# Single-residue changes in a minibinder against an HTH bat-type protein

The target is an HTH bat-type domain-containing protein from Thermoplasmata, possibly a single domain of it.

Target sequence: MRDAIRMIMRQVTIEIELNEAAKRERRPTFEHIESYEVLEVLKMDYEQALFVDLIECVTREGVSIHDLPNIGNMEVLSVIKSEGNRHTCLVKGHEEGEAAESYGELDLDLIYTTPSFQSLDRVVLSFIGEQRNLMRFVEMLKGADFGQITNMTFKRGAYQRKDLLSVLTDKQREVMVAAYRYGYYDIPKGISSVRLSERVALSKPTMLEHLRKAERRLMAEIMAGYSDQSG

Starting binder sequence: MIKAIARFLEKATPEQKQNFFERASRILPEDDPRVQEFRRLVEEGDDDTIDEEVELLIEILEKFKGDSILQSAIFTILNLFYGFRR

Co-folded model of the target and the binder:
Amino acid sequence: MRDAIRMIMRQVTIEIELNEAAKRERRPTFEHIESYEVLEVLKMDYEQALFVDLIECVTREGVSIHDLPNIGNMEVLSVIKSEGNRHTCLVKGHEEGEAAESYGELDLDLIYTTPSFQSLDRVVLSFIGEQRNLMRFVEMLKGADFGQITNMTFKRGAYQRKDLLSVLTDKQREVMVAAYRYGYYDIPKGISSVRLSERVALSKPTMLEHLRKAERRLMAEIMAGYSDQSG
Amino acid sequence: MIKAIARFLEKATPEQKQNFFERASRILPEDDPRVQEFRRLVEEGDDDTIDEEVELLIEILEKFKGDSILQSAIFTILNLFYGFRR
């Protein structure tokens, strides 16, 4: 049955201060970094088990971000900027073969979102779903004995995607993010079309076609939303 | 998710497996006989029982693959300790 009635979705955000056992188990993951924060979820393709995020990573003293090809199990695709030991990175997680099939089953009722933060001693997690599913999920996590929930908030969640980048194909999104990151849209431009095409490993005409299509799709979505106080 | 967990378990050390099993066992449906057996094996077992624990956990996850909230919780445990993926 398909109704016009809008599903009511909630977002839960939980903050956990981890107990000593959980910290001990997590210590290797935080050997070279102090923290990992997801700034933006750029891709969440459960069929291909492919995930792309924009993150902020804080490295420990004496650690070069360029010596970390991975942060946790996420591959560092590029370091967009650094301010001291704070680094904005594009990261990718990808499973291949039969493992990819399993990821499709995980995303049926809960949608991972931001805010999302991890350090050795503290975790912030956010999910969107129906209230009852969120409550059950939180109670299951409490049962796993990670530590103490120090803050938990619920707010109205979107039942449709809010991420404008989701209207783009994967290639359009990749090229658009790179274009923005390298200053292609700056005034004056921070990178030439030729140099940008080299960074995304495309011919200049092909890269420009992706950008034009991406721009058109984003503008259509923005303008539909702007004028669609009426839908 | 089941295949991703199995792939992690192929690569995990015995200590990583035991830690994951202990936390997973605490949230699996306690009224299921296979879950009860898994919990007992995790509590009473040692390095010699790890392969049995792996096989039983995969069997349980397959049985409950339609329970997406349980699957999400198990996967969250995995990611909190061994990765940053969701």

All structures and binding effects described here come from computational prediction, not laboratory measurement.

## 1. Arginine 7 to methionine

Arg7, in the binder's first helix, only grazes target Glu96 and Ala99. If methionine is introduced, the predicted verdict for binding is essentially no change, and the starting design is retained. Met7 is similarly peripheral, brushing target Glu95 and Ala99, so the charge here probably contributes little.

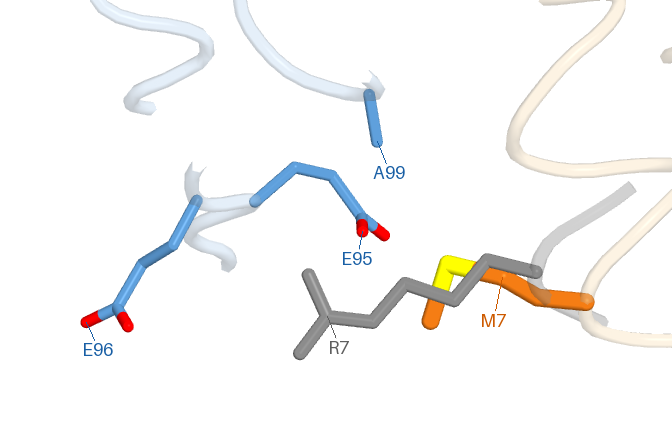
Arginine 7 (gray) to methionine (orange), with target Glu95, Glu96 and Ala99 (blue). The close-ups each come from a single predicted structure, whose polar contacts are dashed; a bond that most other predictions lack is treated as absent in the text.

## 2. Isoleucine 77 to phenylalanine

Ile77, in binder helix 5, rests against target Ala144 and Phe146. Phenylalanine is predicted to leave the binder about equally potent, and is not adopted. The ring additionally reaches target Leu141, but binder Thr76 loses that same residue, and other contacts lapse. The extra bulk seems to redistribute packing without improving it.

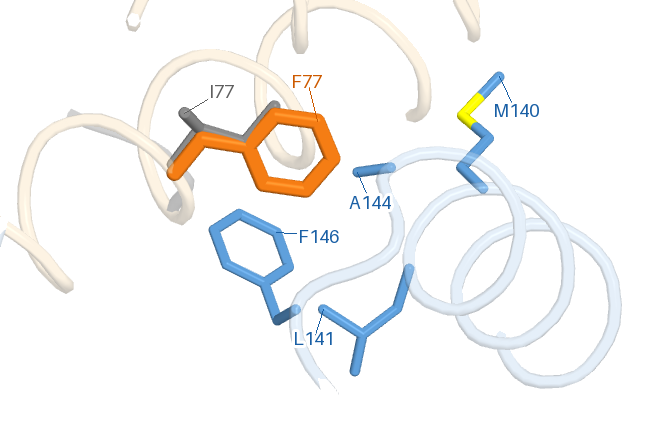
Isoleucine 77 to phenylalanine, with target Leu141, Ala144 and Phe146.

## 3. Lysine 65 to glutamine

Lys65 lies in a binder loop and makes no lasting contact with the target. Carrying glutamine, the binder is expected to attach about as firmly, so lysine stays. Gln65 also remains free of the target, which probably explains the indifference.

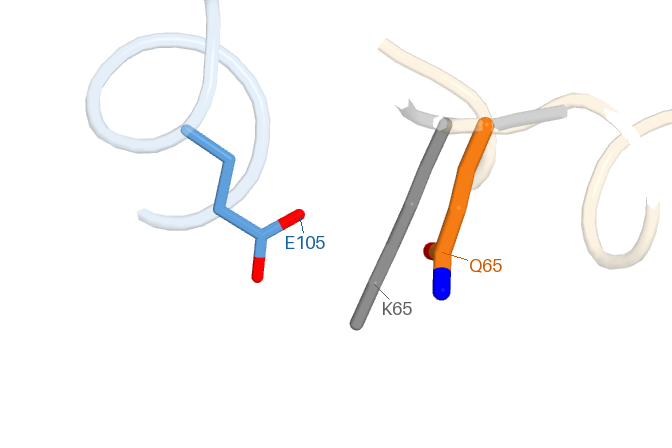
Lysine 65 to glutamine, with target Glu105.

## 4. Asparagine 19 to aspartate

Asn19, in binder helix 2, lies against target Glu25. With aspartate, the mutant is predicted to bind less avidly than the starting design. Asp19 scarcely reaches the glutamate, and contacts around the binder's N-terminus rearrange. Repulsion between the neighbouring carboxylates is a plausible cause.

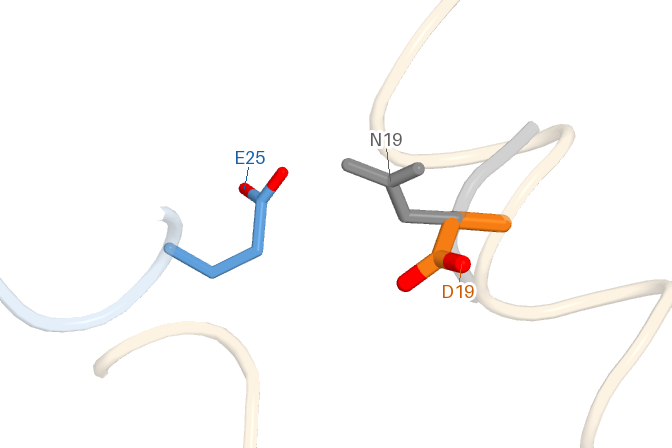
Asparagine 19 to aspartate, with target Glu25.

## 5. Isoleucine 69 to leucine

Ile69, in binder helix 5, sits among target Leu110, Asn133, Arg136 and Phe137. If leucine is introduced, the computed verdict for binding is impairment. Leu69 gives up target Phe137 and meets Asp109 instead. Moving the branch point outward along the side chain apparently exchanges a favourable aromatic neighbour for a poorly matched charged one.

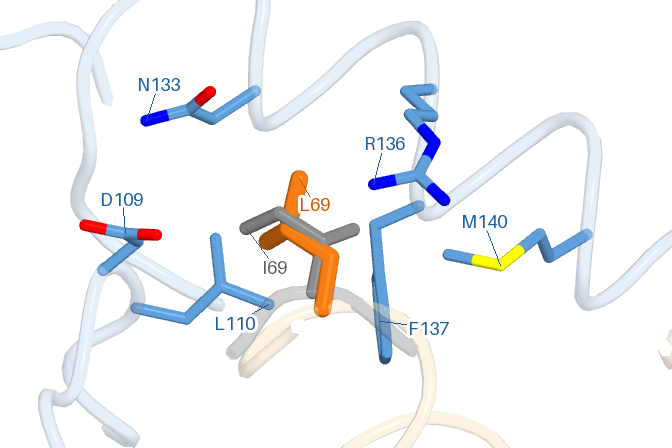
Isoleucine 69 to leucine, with target Asp109, Leu110, Asn133, Arg136 and Phe137.

## 6. Methionine 1 to threonine

Binder Met1 contacts target Ser102 and Leu106, and its backbone hydrogen-bonds to Ser102. Threonine is predicted to render the binder less potent. Thr1 only skims both residues, and the hydrogen bonds disappear. The long nonpolar side chain may be what holds the terminal backbone in place.

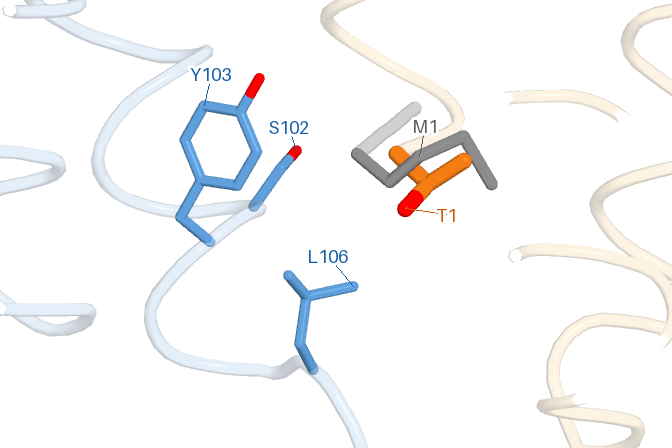
Methionine 1 to threonine, with target Ser102, Tyr103 and Leu106.

## 7. Serine 68 to proline

Ser68, at the start of binder helix 5, hydrogen-bonds to target Asp109. Carrying proline, the binder is expected to attach less firmly. Pro68 touches target Asp107 and Asp109 but has no hydrogen-bond donor. Losing the serine's bond to this acidic loop is the likely cost.

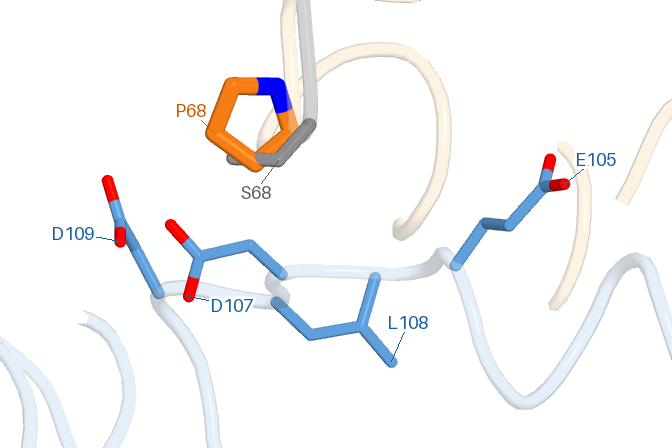
Serine 68 to proline, with target Asp107, Leu108 and Asp109.

## 8. Glycine 83 to arginine

Gly83, in the binder's C-terminal loop, makes only glancing contact with target Asn73. With arginine, the predictions suggest less avid binding. Arg83 settles against that asparagine, but binder Arg23 loses its hydrogen bonds to the target backbone, and binder Phe75 leaves target Tyr103. The loop may need glycine's flexibility or small size.

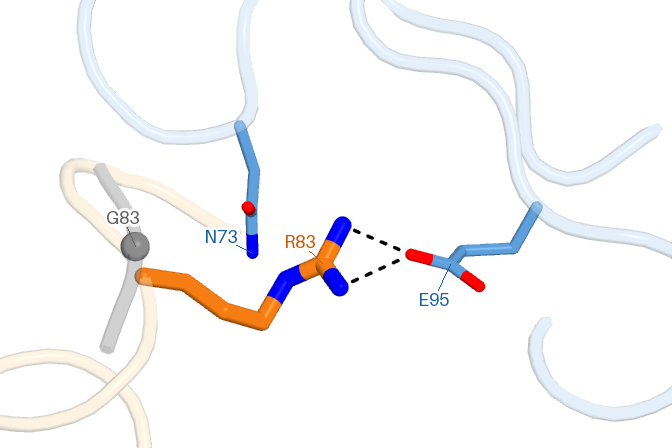
Glycine 83 to arginine, with target Asn73 and Glu95.

## 9. Threonine 76 to valine

Thr76, in binder helix 5, meets target Phe137 and Leu141. If valine is introduced, binding is predicted to be impaired. Val76 keeps both partners, so the local contacts do not explain the result. Further away, binder Arg23 loses its salt bridge to target Glu25, perhaps reflecting a shift in the binder's position.

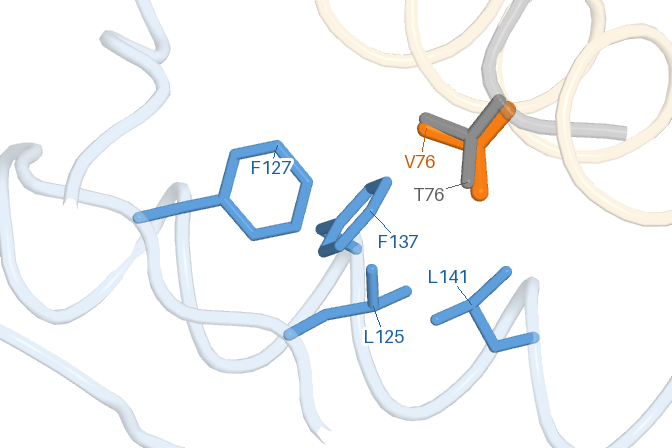
Threonine 76 to valine, with target Phe137 and Leu141.

## 10. Leucine 80 to tyrosine

Leu80, in binder helix 5, nestles against target Val123, Leu125 and Phe146, while its backbone hydrogen-bonds to target Arg26. Tyrosine is computed to render the binder less potent. Tyr80 retains the hydrophobic partners, but the backbone bond is lost, and binder Phe81 also parts from that arginine. The larger, more polar ring probably fits this pocket poorly.

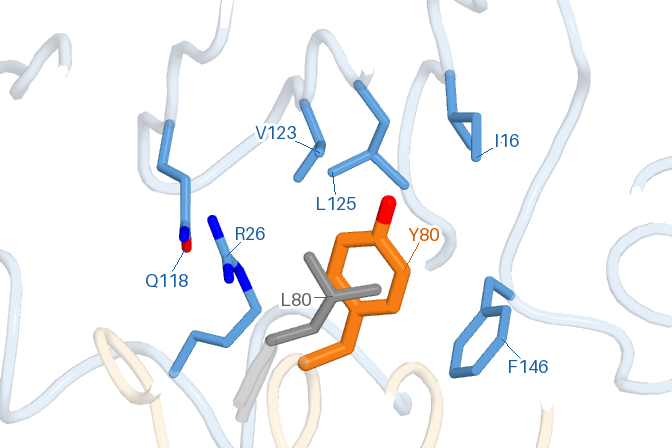
Leucine 80 to tyrosine, with target Arg26, Val123, Leu125 and Phe146.

## 11. Isoleucine 27 to phenylalanine

Ile27, in binder helix 2, covers target Met140, Gly143 and Ala144. Carrying phenylalanine, the binder is predicted to attach less firmly. Phe27 keeps target Met140 and Ala144 but loses Gly143, suggesting that a rigid ring follows this helical surface less closely.

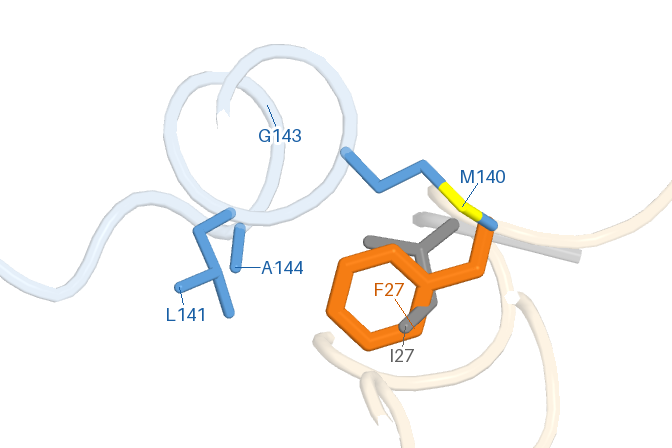
Isoleucine 27 to phenylalanine, with target Met140, Gly143 and Ala144.

## 12. Isoleucine 69 to valine

Binder Ile69, again, contacts target Leu110, Asn133, Arg136 and Phe137. With valine, the mutant is predicted to bind more avidly, and it becomes the best design so far. Val69 releases target Leu110 but, unlike leucine, keeps Phe137. Elsewhere, binder Phe84 gains target Ile33. A shorter side chain that preserves isoleucine's β-branching may let the helix seat more comfortably.

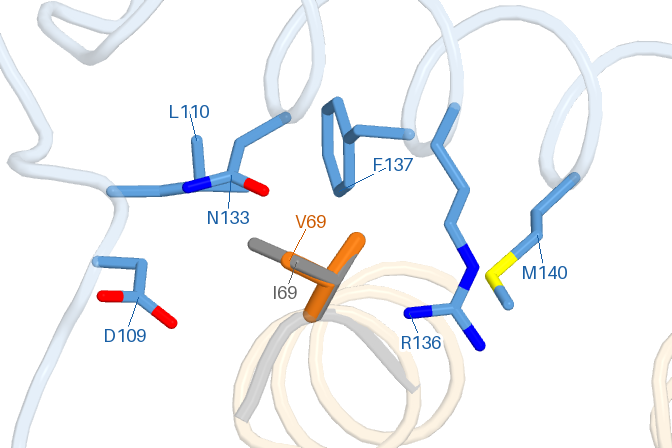
Isoleucine 69 to valine, with target Leu110, Asn133, Arg136 and Phe137.

## 13. Glutamine 16 to glutamate

Gln16, in binder helix 2, has no persistent target partner. If glutamate is introduced, the predicted verdict is weaker binding than in the Val69 design. Glu16 has no partner either, although binder Phe84 loses target Phe30 and Ile33, and binder Lys3 loses its salt bridge to target Glu98. No direct contact accounts for these distant effects.

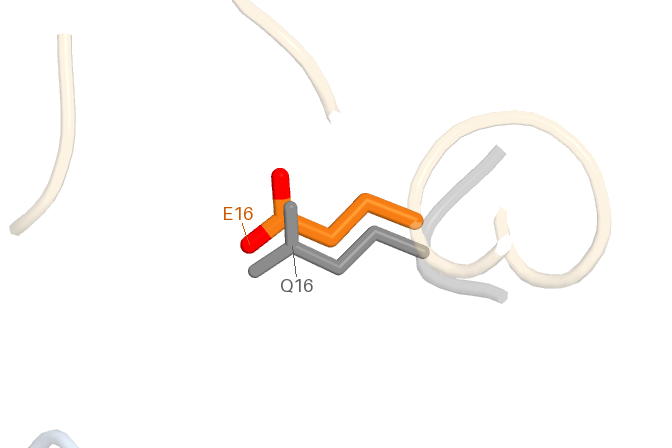
Glutamine 16 to glutamate, with no target residue near enough to be drawn.

## 14. Phenylalanine 84 to alanine

Phe84, in the binder's C-terminal loop, is surrounded by target Thr29, Phe30, Ile33, Tyr36, Ile71, Gly72 and Gln118. Alanine is expected to render the binder less potent. Ala84 abandons this pocket and merely brushes target Asn73. A methyl group presumably cannot replace the nonpolar surface buried by the ring.

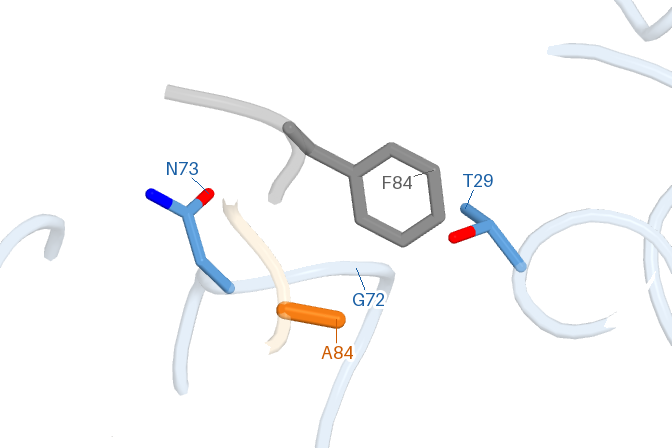
Phenylalanine 84 to alanine, with the old binder superimposed on the new pose and target Thr29, Gly72 and Asn73 shown.

## 15. Serine 72 to glutamine

Ser72, in binder helix 5, touches target Phe137. Carrying glutamine, the binder is predicted to attach more firmly, and this mutant, which retains Val69, becomes the best design so far. Gln72 extends to target Leu108 and Leu110 and hydrogen-bonds to the Leu110 backbone. Binder Asn79 and Arg85 also gain hydrogen bonds to target Asn73. Glutamine probably suits the site because its methylenes can meet the leucines while its amide satisfies the loop backbone.

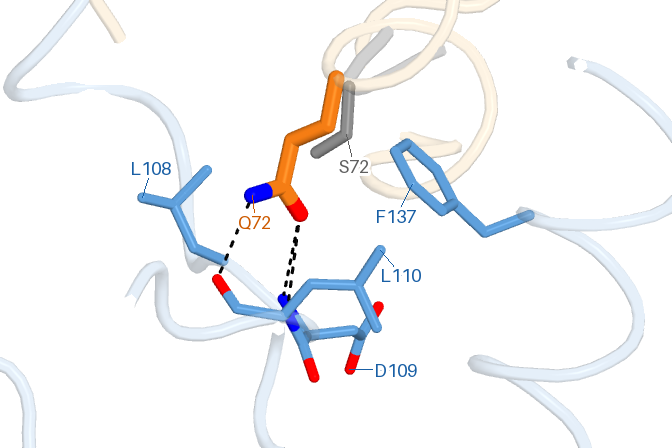
Serine 72 to glutamine, with target Leu108, Leu110 and Phe137.

## 16. Serine 68 to arginine

In the best design so far, binder Ser68 hydrogen-bonds to both the side chain and the backbone of target Asp109. With arginine, the mutant is predicted to bind far less avidly. Arg68 forms salt bridges with target Asp107 and Asp109, yet the bond to the Asp109 backbone vanishes, and binder Met1 and Lys3 lose contacts. Together with the proline result, this suggests that a small hydrogen-bonding residue matters more here than complementary charge.

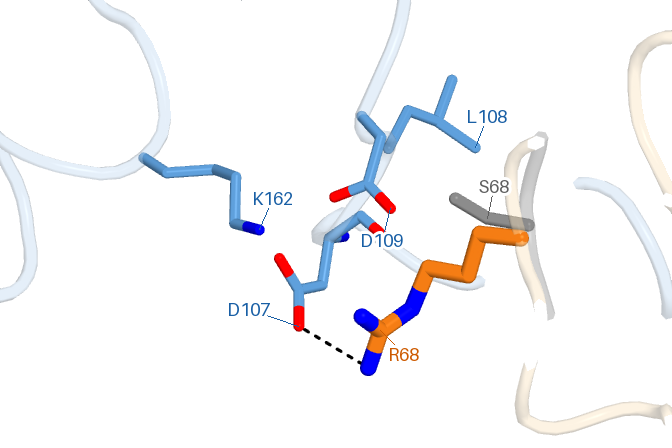
Serine 68 to arginine, with target Asp107, Leu108 and Asp109.

## 17. Leucine 70 to phenylalanine

Leu70, in binder helix 5, leans on target Met140. If phenylalanine is introduced, the computed verdict for binding is impairment. Phe70 touches the same methionine and gains no further partner, so the contacts leave the decline unexplained.

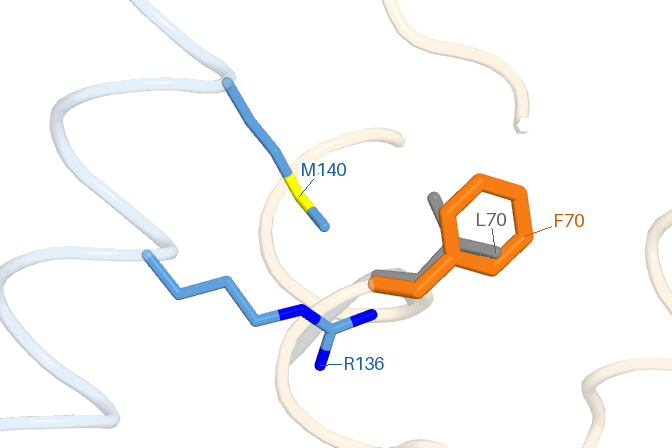
Leucine 70 to phenylalanine, with target Arg136 and Met140.

## 18. Arginine 26 to phenylalanine

Binder Arg26, in helix 2, hydrogen-bonds to the backbone of target Gly143 and lies along target Ala144 and Asp145. Phenylalanine is predicted to render the binder less potent. Phe26 touches the same residues without the hydrogen bond, and binder Arg23 loses its links to target Glu25 and the Ala144 backbone. This helix end probably favours a positively charged donor.

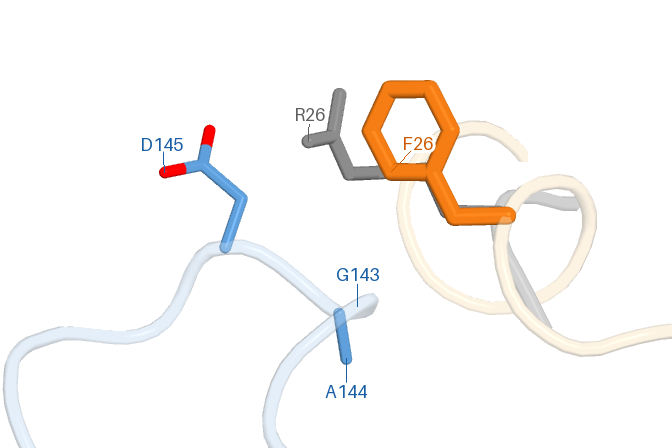
Arginine 26 to phenylalanine, with target Gly143, Ala144 and Asp145.

## What the target favours

The best design overall combines isoleucine 69 to valine with serine 72 to glutamine. It is predicted to bind far better than the starting design, and its interface is modelled with confidence.

Final binder sequence: MIKAIARFLEKATPEQKQNFFERASRILPEDDPRVQEFRRLVEEGDDDTIDEEVELLIEILEKFKGDSVLQQAIFTILNLFYGFRR

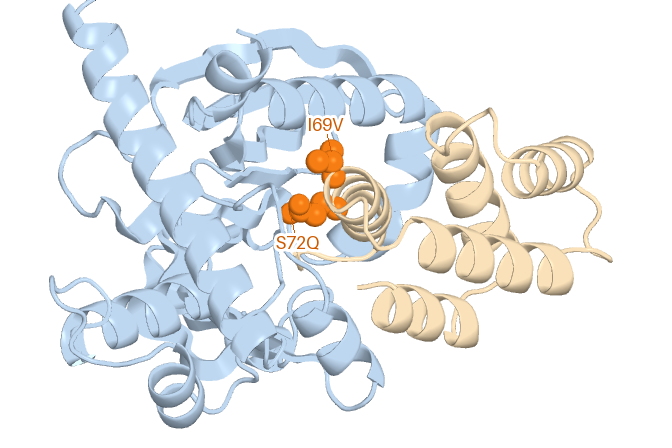
The final complex, with the target in pale blue, the binder in pale orange and the changed side chains as orange spheres.

The predictions favour an interface carried by binder helix 5 and the following loop, supported by helix 2 and the N-terminus. Its nonpolar positions call for closely matched shapes: valine at binder position 69 against target Phe137, leucine at 80 beside target Val123 and Phe146, and phenylalanine at 84 in the pocket around target Phe30 and Tyr36. Methionine at binder position 1, threonine at 76 and glycine at 83 are also preferred to the alternatives tried.

At the polar edges, the predictions favour side chains that bond to the target's backbone. Binder Ser68 and Gln72 engage the loop containing target Asp109 and Leu110, while binder Arg23 and Arg26 engage the stretch from target Gly143 to Asp145.

The changes to avoid, by the same predictions, are aromatic rings at binder positions 26, 27, 70 and 80, acidic residues at 16 and 19, leucine at 69, alanine at 84, and proline or especially arginine at 68. Binder positions 7, 65 and 77 appear more tolerant, although the replacements tried there bring no predicted gain.